# Minibinder variants against a Burkholderiaceae LysR family transcriptional regulator

Target, the regulator or one domain of it: MNHTQVESDSSARSARVTQRHPDDAHLSAYNAAFSDLGLRFRWDRDTLDLLKEFNGEVARITAYIERYHSHLHRAYDADFLAQMILHKKEQYYSEFSAA

Starting minibinder, 94 residues: LTLKEVAENLEEILRLAANALKYVDEQAGTSKKKKRGFVPKIRQYLDYVKKEGAKLRKAAKAAGDKEAMSHYHGIKAKHAELLGMLNELIAAAN

Modelled complex:
């Protein structure tokens, strides 16, 4: 069992800034998109990991809205919101990757 | 939900509508399919805000809640502004 690689790296507890997960750029781009759009959303690693049961980024954002932000879901098709969010996220992700 | 929380939810929805209008305007020369899909959704947001704003106004008046009434007036003004922008966008497309 790769216990130390899945839950936490023992080095990470004492040197947090020395590890970069592949998801860090995605998280930064998502949170930048949320802020740009004026949404009260904030994702962390745990949130993204929970959402990975859904297949595809649009599905993950849709599920998040439906589960945690019911006022938006009651008002609208969450899929529309998810598409707009993903479009903005891809813009930030491209910028972060080009740098 | 408190009346403040209801107001904050409506303000968030208005920010989403404003961003959707900006997005559609930026795409106006590139994809009529996206424009056609976004206009009904923006109208749906604005209709929801109008309906729920009326409920907020009614509840704020009944409670004598001057702060919530102030939020309502701001929401009403922003709704009118965005509805005007939507109508201009529709007119420019035709």
């Amino acid at each position: 069992m790769n216990h130390t690689q899945v839950e936490s790296d023992s080095s990470a507890r004492s040197a947090r800034v020395t590890q970069r997960h592949p998801d860090d750029a995605h998280l930064s781009a998502y949170n930048a998109a949320f802020s740009d759009l004026g949404l009260r959303f904030r994702w962390d690693r745990d949130t993204l990991d929970l959402l990975k049961e859904f297949n595809g980024e649009v599905a993950r954002i849709t599920a998040y809205i439906e589960r945690y932000h019911s006022h938006l879901h009651r008002a609208y098709d969450a899929d529309f919101l998810a598409q707009m969010i993903l479009h903005k996220k891809e813009q930030y992700y491209s910028e972060f990757s080009a740098a | 939900l408190t009346l403040k929380e209801v107001a904050e939810n409506l303000e968030e929805i208005l920010r989403l509508a404003a961003n959707a209008l900006k997005y559609v305007d930026e795409q106006a020369g590139t994809s009529k399919k996206k424009k056609r899909g976004f206009v009904p959704k923006i109208r749906q947001y604005l209709d929801y805000v109008k309906k729920e704003g009326a409920k907020l106004r009614k509840a704020a008046k009944a409670a004598g809640d001057k702060e919530a009434m102030s939020h309502y007036h701001g929401i009403k003004a922003k709704h009118a502004e965005l509805l005007g922008m939507l109508n201009e966008l529709i007119a420019a497309a035709n």

The site spanned two stretches of the target: Asp36 to Arg40, where a helix ran into a loop, and the largely helical His71 to Gln91, with Tyr76 and Asp77 in a loop. Binder helix 1 reached both stretches, while helix 2 lay against target Ala75, Tyr76, Asp77 and Phe80.

All structures and outcomes here were computed, not measured. Each variant was built on and compared with the baseline, the best design up to that point.

## Helix 1 at target Arg40 and His87

The first variant was Glu12Ala + Tyr23Asn. Binder Glu12 had formed a salt bridge with target Arg40, hydrogen bonded to its backbone and to His71, and rested against Leu39 and Leu72. Binder Tyr23 had touched target His87. Under these changes, predicted affinity moved downward. The binder could not be placed with confidence, so its new contacts were unknown. Losing the glutamate's polar network was a plausible cause, though neither change was tested alone.

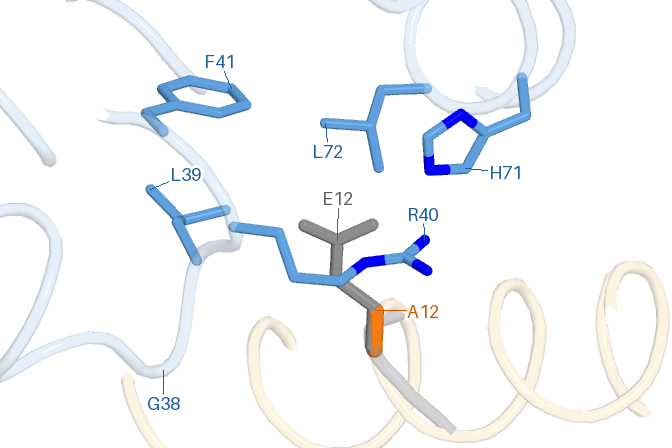
Glu12Ala laid onto the earlier design's pose, with the old side chain gray, the new one orange and target residues, including Leu39, Arg40 and His71, blue. Only one of the repeated predictions is pictured each time, with dashes for its possible hydrogen bonds; the description keeps to bonds found in a majority of the models.

Glu12Trp + Tyr23Gly replaced the same partners of target Arg40 and His87. This sequence was predicted to bind far more loosely, and no reliable arrangement emerged. Tryptophan offers bulk without a negative charge and glycine has no side chain, so both contacts may have suffered.

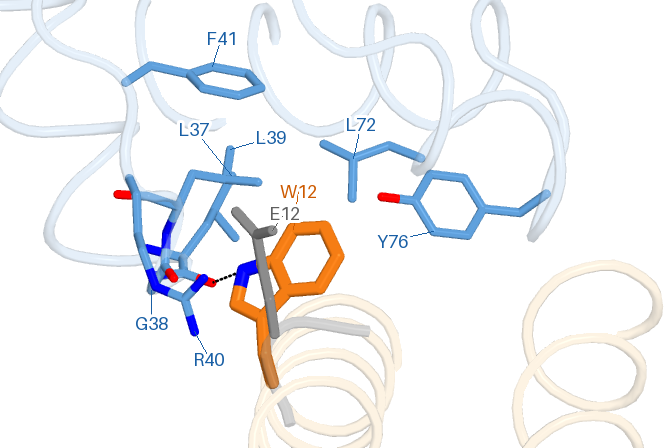
Glu12Trp beside target Leu39, Arg40, Leu72 and Tyr76.

## Both helices around target His71 and Tyr76

Gln44Ile altered a helix 2 residue that had only grazed target Ala75 and Tyr76. Versus the baseline, it was predicted to bind far better, and it was carried forward. Binder Ile44 packed against target Tyr76, and binder Tyr23 gained contact with target Phe80. A branched hydrocarbon against an aromatic ring probably helped in this setting, as may the added packing on helix 1.

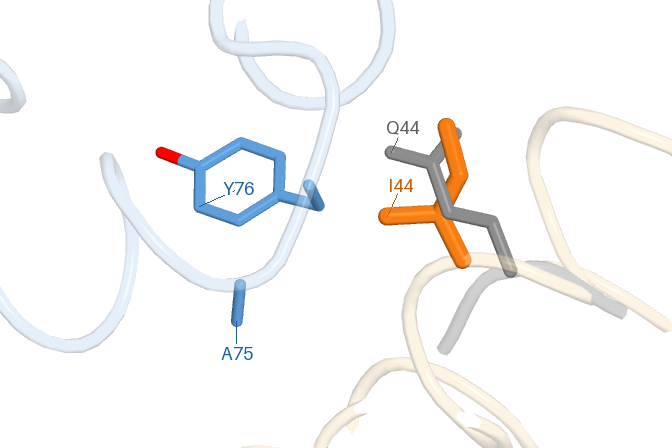
Gln44Ile beside target Ala75 and Tyr76.

Asn9His + Glu12Asp changed two binder residues that had both engaged target Arg40 and His71. With this pair in the binder, computed affinity fell sharply, and the placement became uncertain. Aspartate keeps the charge but is one carbon shorter, so reach may have mattered. Histidine could also have disrupted the hydrogen bond from binder position 9 to target Arg40.

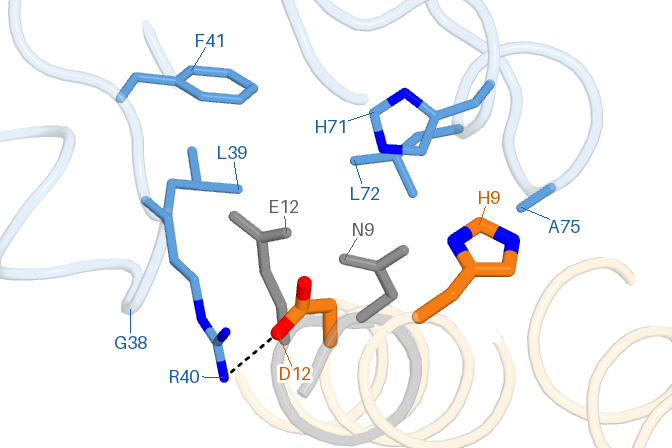
Asn9His + Glu12Asp beside target Leu39, Arg40, His71 and Leu72.

In Ile13Leu + Ile44Met, the first isoleucine had touched target His71, Leu72 and Ala75, and the second target Tyr76. On this prediction, the pair made binding much weaker. Binder Leu13 lay against target Ala75 and Tyr76, with a backbone hydrogen bond to the latter. Binder Met44 found no stable partner, and Tyr23 lost target Phe80. The packing gained with Gln44Ile was thus undone, which may explain the drop, although the leucine could have contributed.

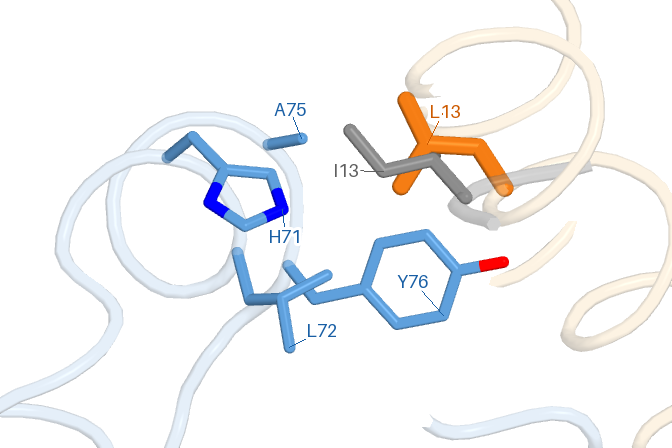
Ile13Leu beside target His71, Leu72, Ala75 and Tyr76.

## The target's Phe80 helix and Arg40 loop

Tyr23His + Glu26Ser replaced a tyrosine lying across target Phe80, Met84 and His87, and a glutamate at the fringe of target His87 and Gln91. Under these changes, modelled affinity moved steeply downward. No dependable complex was obtained. The smaller, more polar histidine may have covered this surface poorly, but an effect of the serine could not be excluded.

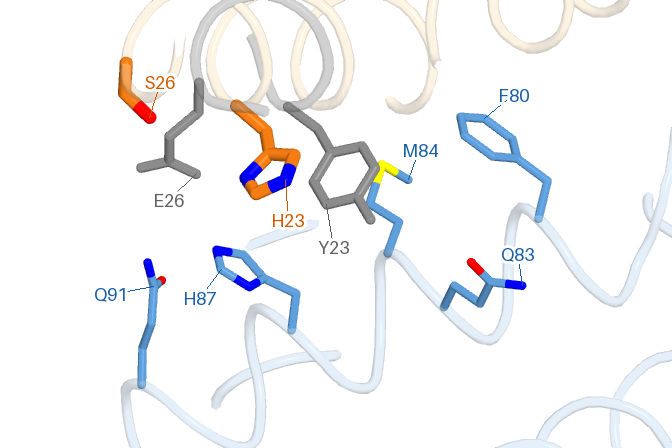
Tyr23His + Glu26Ser beside target Phe80, Met84, His87 and Gln91.

Glu12Met + Tyr45Leu exchanged the salt bridge partner of target Arg40 and a ring that had rested on target Tyr76 and Phe80. The resulting sequence was expected to bind much more loosely, and its position on the target was unresolved. Methionine has length but no charge, so the result again suggested a need for glutamate at binder position 12, without isolating it.

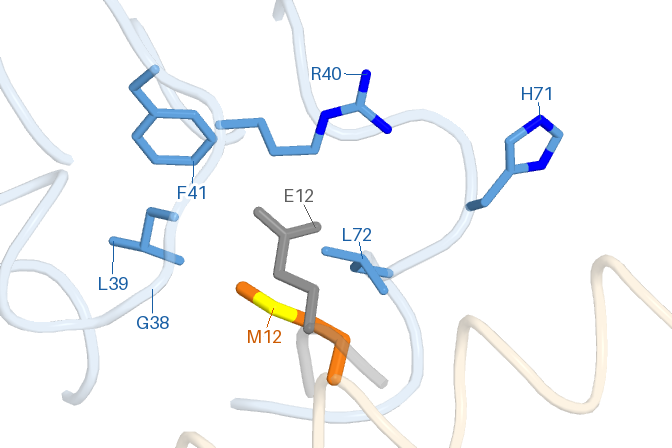
Glu12Met beside target Leu39, Arg40, His71 and Leu72.

Before Asn9His + Ala20Met, binder Asn9 had hydrogen bonded to target Arg40 and touched His71, while binder Ala20 sat against target Phe80 and Met84. Against the baseline, the variant bound far worse in the prediction, with no trustworthy geometry to inspect. Methionine may have crowded a space suited to alanine, but Asn9His had also appeared in an earlier losing pair.

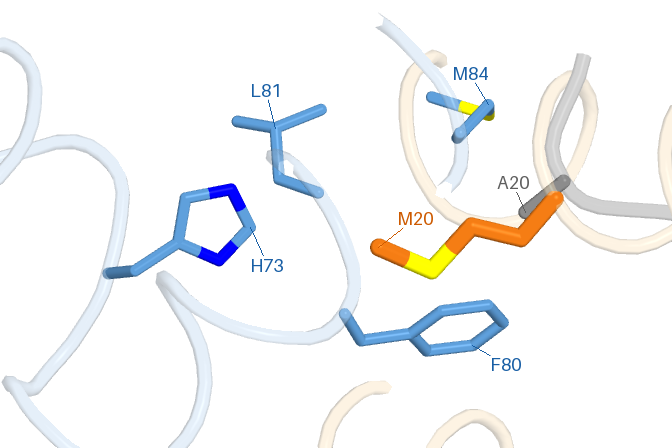
Ala20Met beside target Phe80, Leu81 and Met84.

## Target Leu37 to Leu39 and Arg74 to Tyr76

Arg15Thr + Ile44Gln replaced an arginine that had touched target Gly38 and hydrogen bonded to its backbone, close to target Arg40. It also returned the isoleucine on target Tyr76 to glutamine. With both changes in place, predicted affinity rose, and this became the baseline.

Binder Thr15 only brushed target Leu37 and Gly38, and Gln44 barely reached target Ala75. Binder Ile13 gained packing and a backbone hydrogen bond with target Tyr76, while binder Leu16 traded target Leu81 for Tyr76. Since glutamine had earlier been the poorer residue at position 44, the threonine was the likelier source of the gain, perhaps by relieving repulsion between the two arginines.

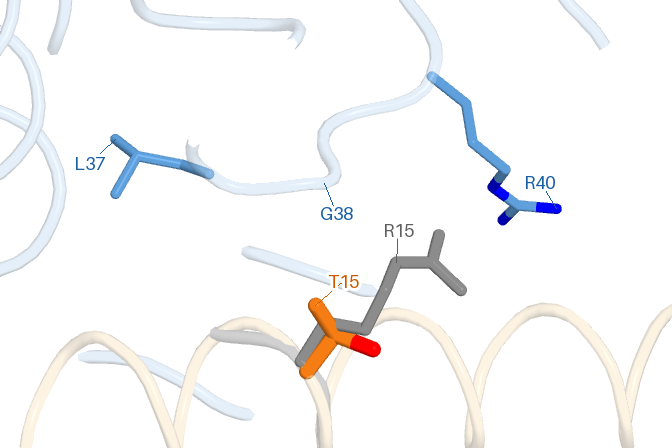
Arg15Thr beside target Leu37, Gly38 and Arg40.

Tyr48Met changed a helix 2 residue that had lain against target Arg74 and Ala75. By this prediction, binding became much weaker. Binder Met48 touched target Tyr76 instead, and Leu16 gained target Met84. However, binder Tyr23 lost target Phe80 and Met84, and Glu26 lost a hydrogen bond to target His87. These distant losses from a single change suggested that the ring at position 48 helped seat the whole binder.

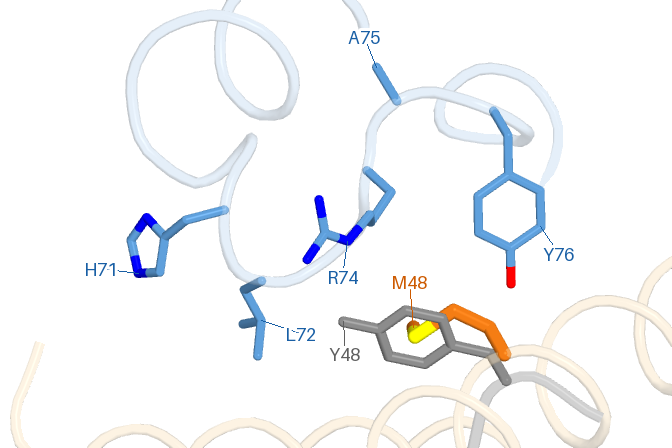
Tyr48Met beside target Arg74, Ala75 and Tyr76.

Leu16Val + Tyr45Pro shrank two binder side chains. The leucine had contacted target Leu37, Leu39 and Tyr76, and the tyrosine target Ala75, Tyr76 and Phe80. Under this pair, computed affinity moved strongly upward, and both changes were kept.

Binder Val16 retained target Leu39 and Tyr76, and Pro45 retained target Ala75 and Tyr76. Elsewhere, binder Ile13 reached target His71, Val24 reached target Phe80, and Asn19 hydrogen bonded to the backbone of target Asp36. Smaller residues may have let the helices settle closer. Proline usually strains a helix, and its own contribution was not separated from the valine's.

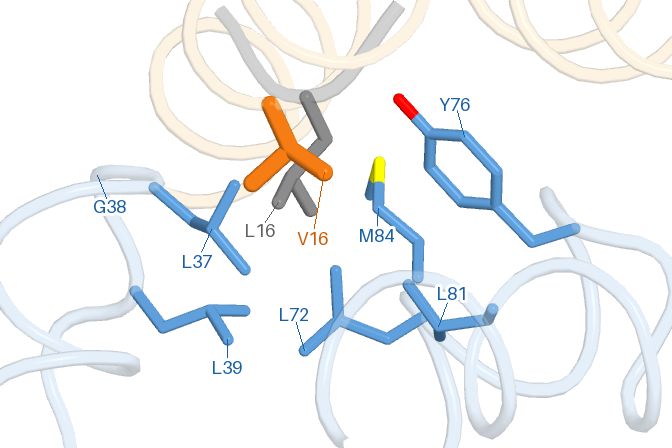
Leu16Val beside target Leu37, Leu39 and Tyr76.

## The face of target Phe80 and Met84

Glu8Val + Phe38Tyr changed a glutamate that had scarcely reached target Arg40 and a phenylalanine resting on target Phe80. The sequence was predicted to bind with about the same tightness, so the baseline stayed. Binder Val8 packed against target Arg40, and Tyr38 kept the ring contact. The charge at binder position 8 appeared dispensable.

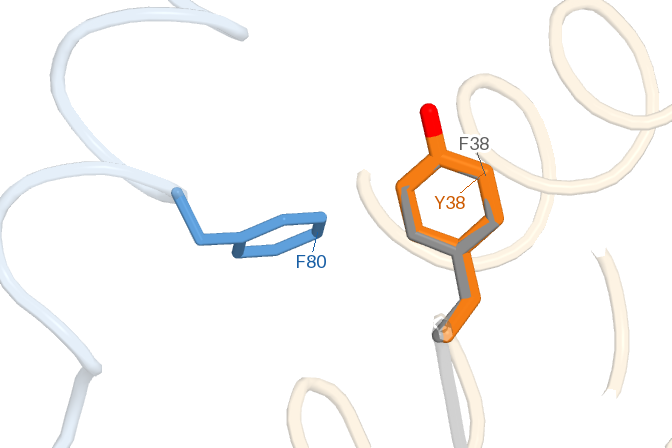
Phe38Tyr beside target Phe80.

Tyr23Gln replaced the ring spanning target Phe80, Met84 and His87. Versus the baseline, it was modelled to bind about equally well and was not adopted. Binder Gln23 left target Phe80 but still touched Met84 and His87, adding a hydrogen bond to the Met84 backbone. Binder Gln27 gained packing on target His87, and Gln44 on target Asp77. These contacts may have offset the missing ring.

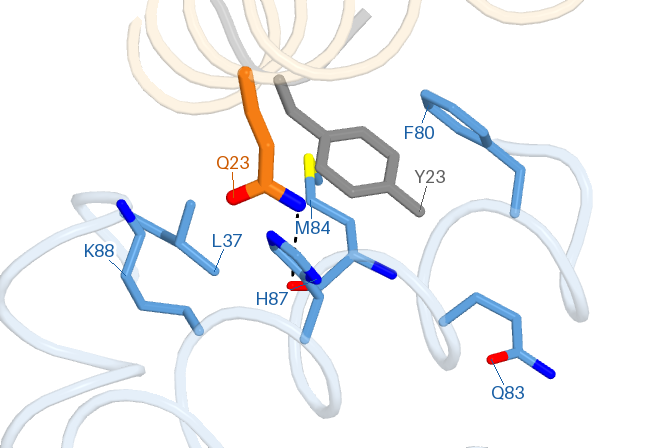
Tyr23Gln beside target Phe80, Met84 and His87.

Ala20Gly + Tyr23Phe trimmed two residues that had shared target Phe80 and Met84, with the tyrosine also on His87. With these in the binder, predicted affinity roughly held, leaving the baseline in place. Binder Gly20 made only faint contact, while Phe23 kept the tyrosine's partners and added target Gln83. Binder Glu8 gained a salt bridge to target Arg40, but hydrogen bonds from Asn19 to target Asp36 and from Gln27 to target His87 disappeared. Gains and losses seemed to balance.

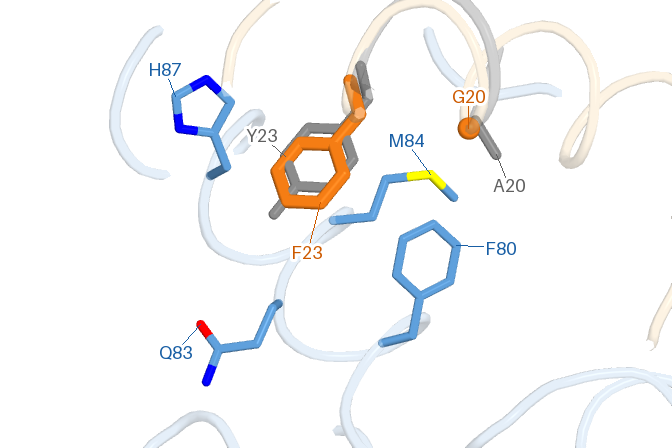
Ala20Gly + Tyr23Phe beside target Phe80, Gln83, Met84 and His87.

Phe38Tyr alone added a hydroxyl to the binder ring on target Phe80. On this prediction, it made binding essentially no different, and it was not kept. The ring contact persisted, suggesting that either aromatic residue served.

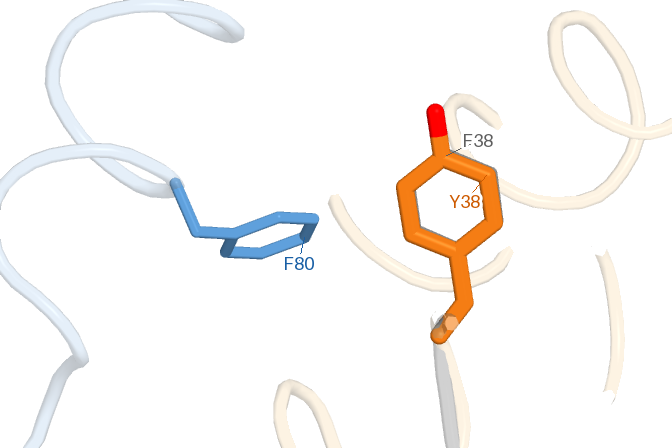
Phe38Tyr beside target Phe80.

Ala20Tyr + Pro45Met enlarged the alanine facing target Phe80 and Met84 and the proline on target Ala75 and Tyr76. Under these changes, predicted affinity moved far downward. Binder Tyr20 kept the alanine's partners and hydrogen bonded to the backbone of target Phe80 and Leu81, while Met45 touched only target Tyr76. Binder Ile13 and Ala17 lost their backbone hydrogen bonds to target Tyr76, and Tyr23 lost target Phe80. Added bulk at either position may have pushed helix 1 out of place.

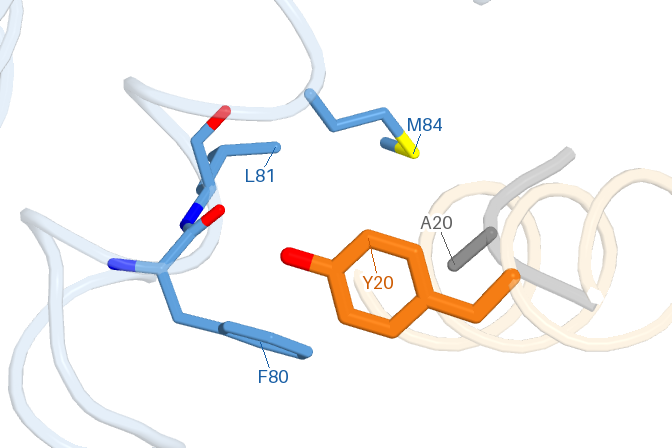
Ala20Tyr beside target Phe80, Leu81 and Met84.

## The whole interface

The best design carried Arg15Thr + Leu16Val + Tyr45Pro and was predicted to bind far better than the start, with a confidently modelled interface.

Its sequence: LTLKEVAENLEEILTVAANALKYVDEQAGTSKKKKRGFVPKIRQPLDYVKKEGAKLRKAAKAAGDKEAMSHYHGIKAKHAELLGMLNELIAAAN

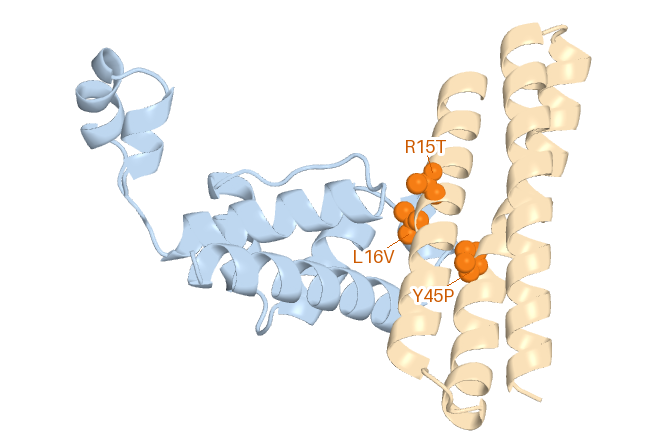
The whole final complex, with the target pale blue, the binder pale orange and side chains that differ from the start as orange spheres.

The predictions favored keeping binder Glu12 and Asn9 as polar partners for target Arg40 and His71, although neither was changed alone. They also favored nonpolar Ile13, Val16 and Pro45 around target Tyr76, which hydrogen bonded to the binder backbone at positions 13 and 17. Binder Tyr48, against target Arg74 and Ala75, had direct support from a single change. Isoleucine at position 44 helped in one setting, but the best design carried glutamine.

Facing the target's Phe80 helix, the predictions favored a small residue at binder position 20, and accepted tyrosine, phenylalanine or glutamine at 23 and phenylalanine or tyrosine at 38. They argued against methionine at 48 and, less directly because the changes came in pairs, against a positive charge at 15, a shorter or uncharged residue at 12, and bulk at 20.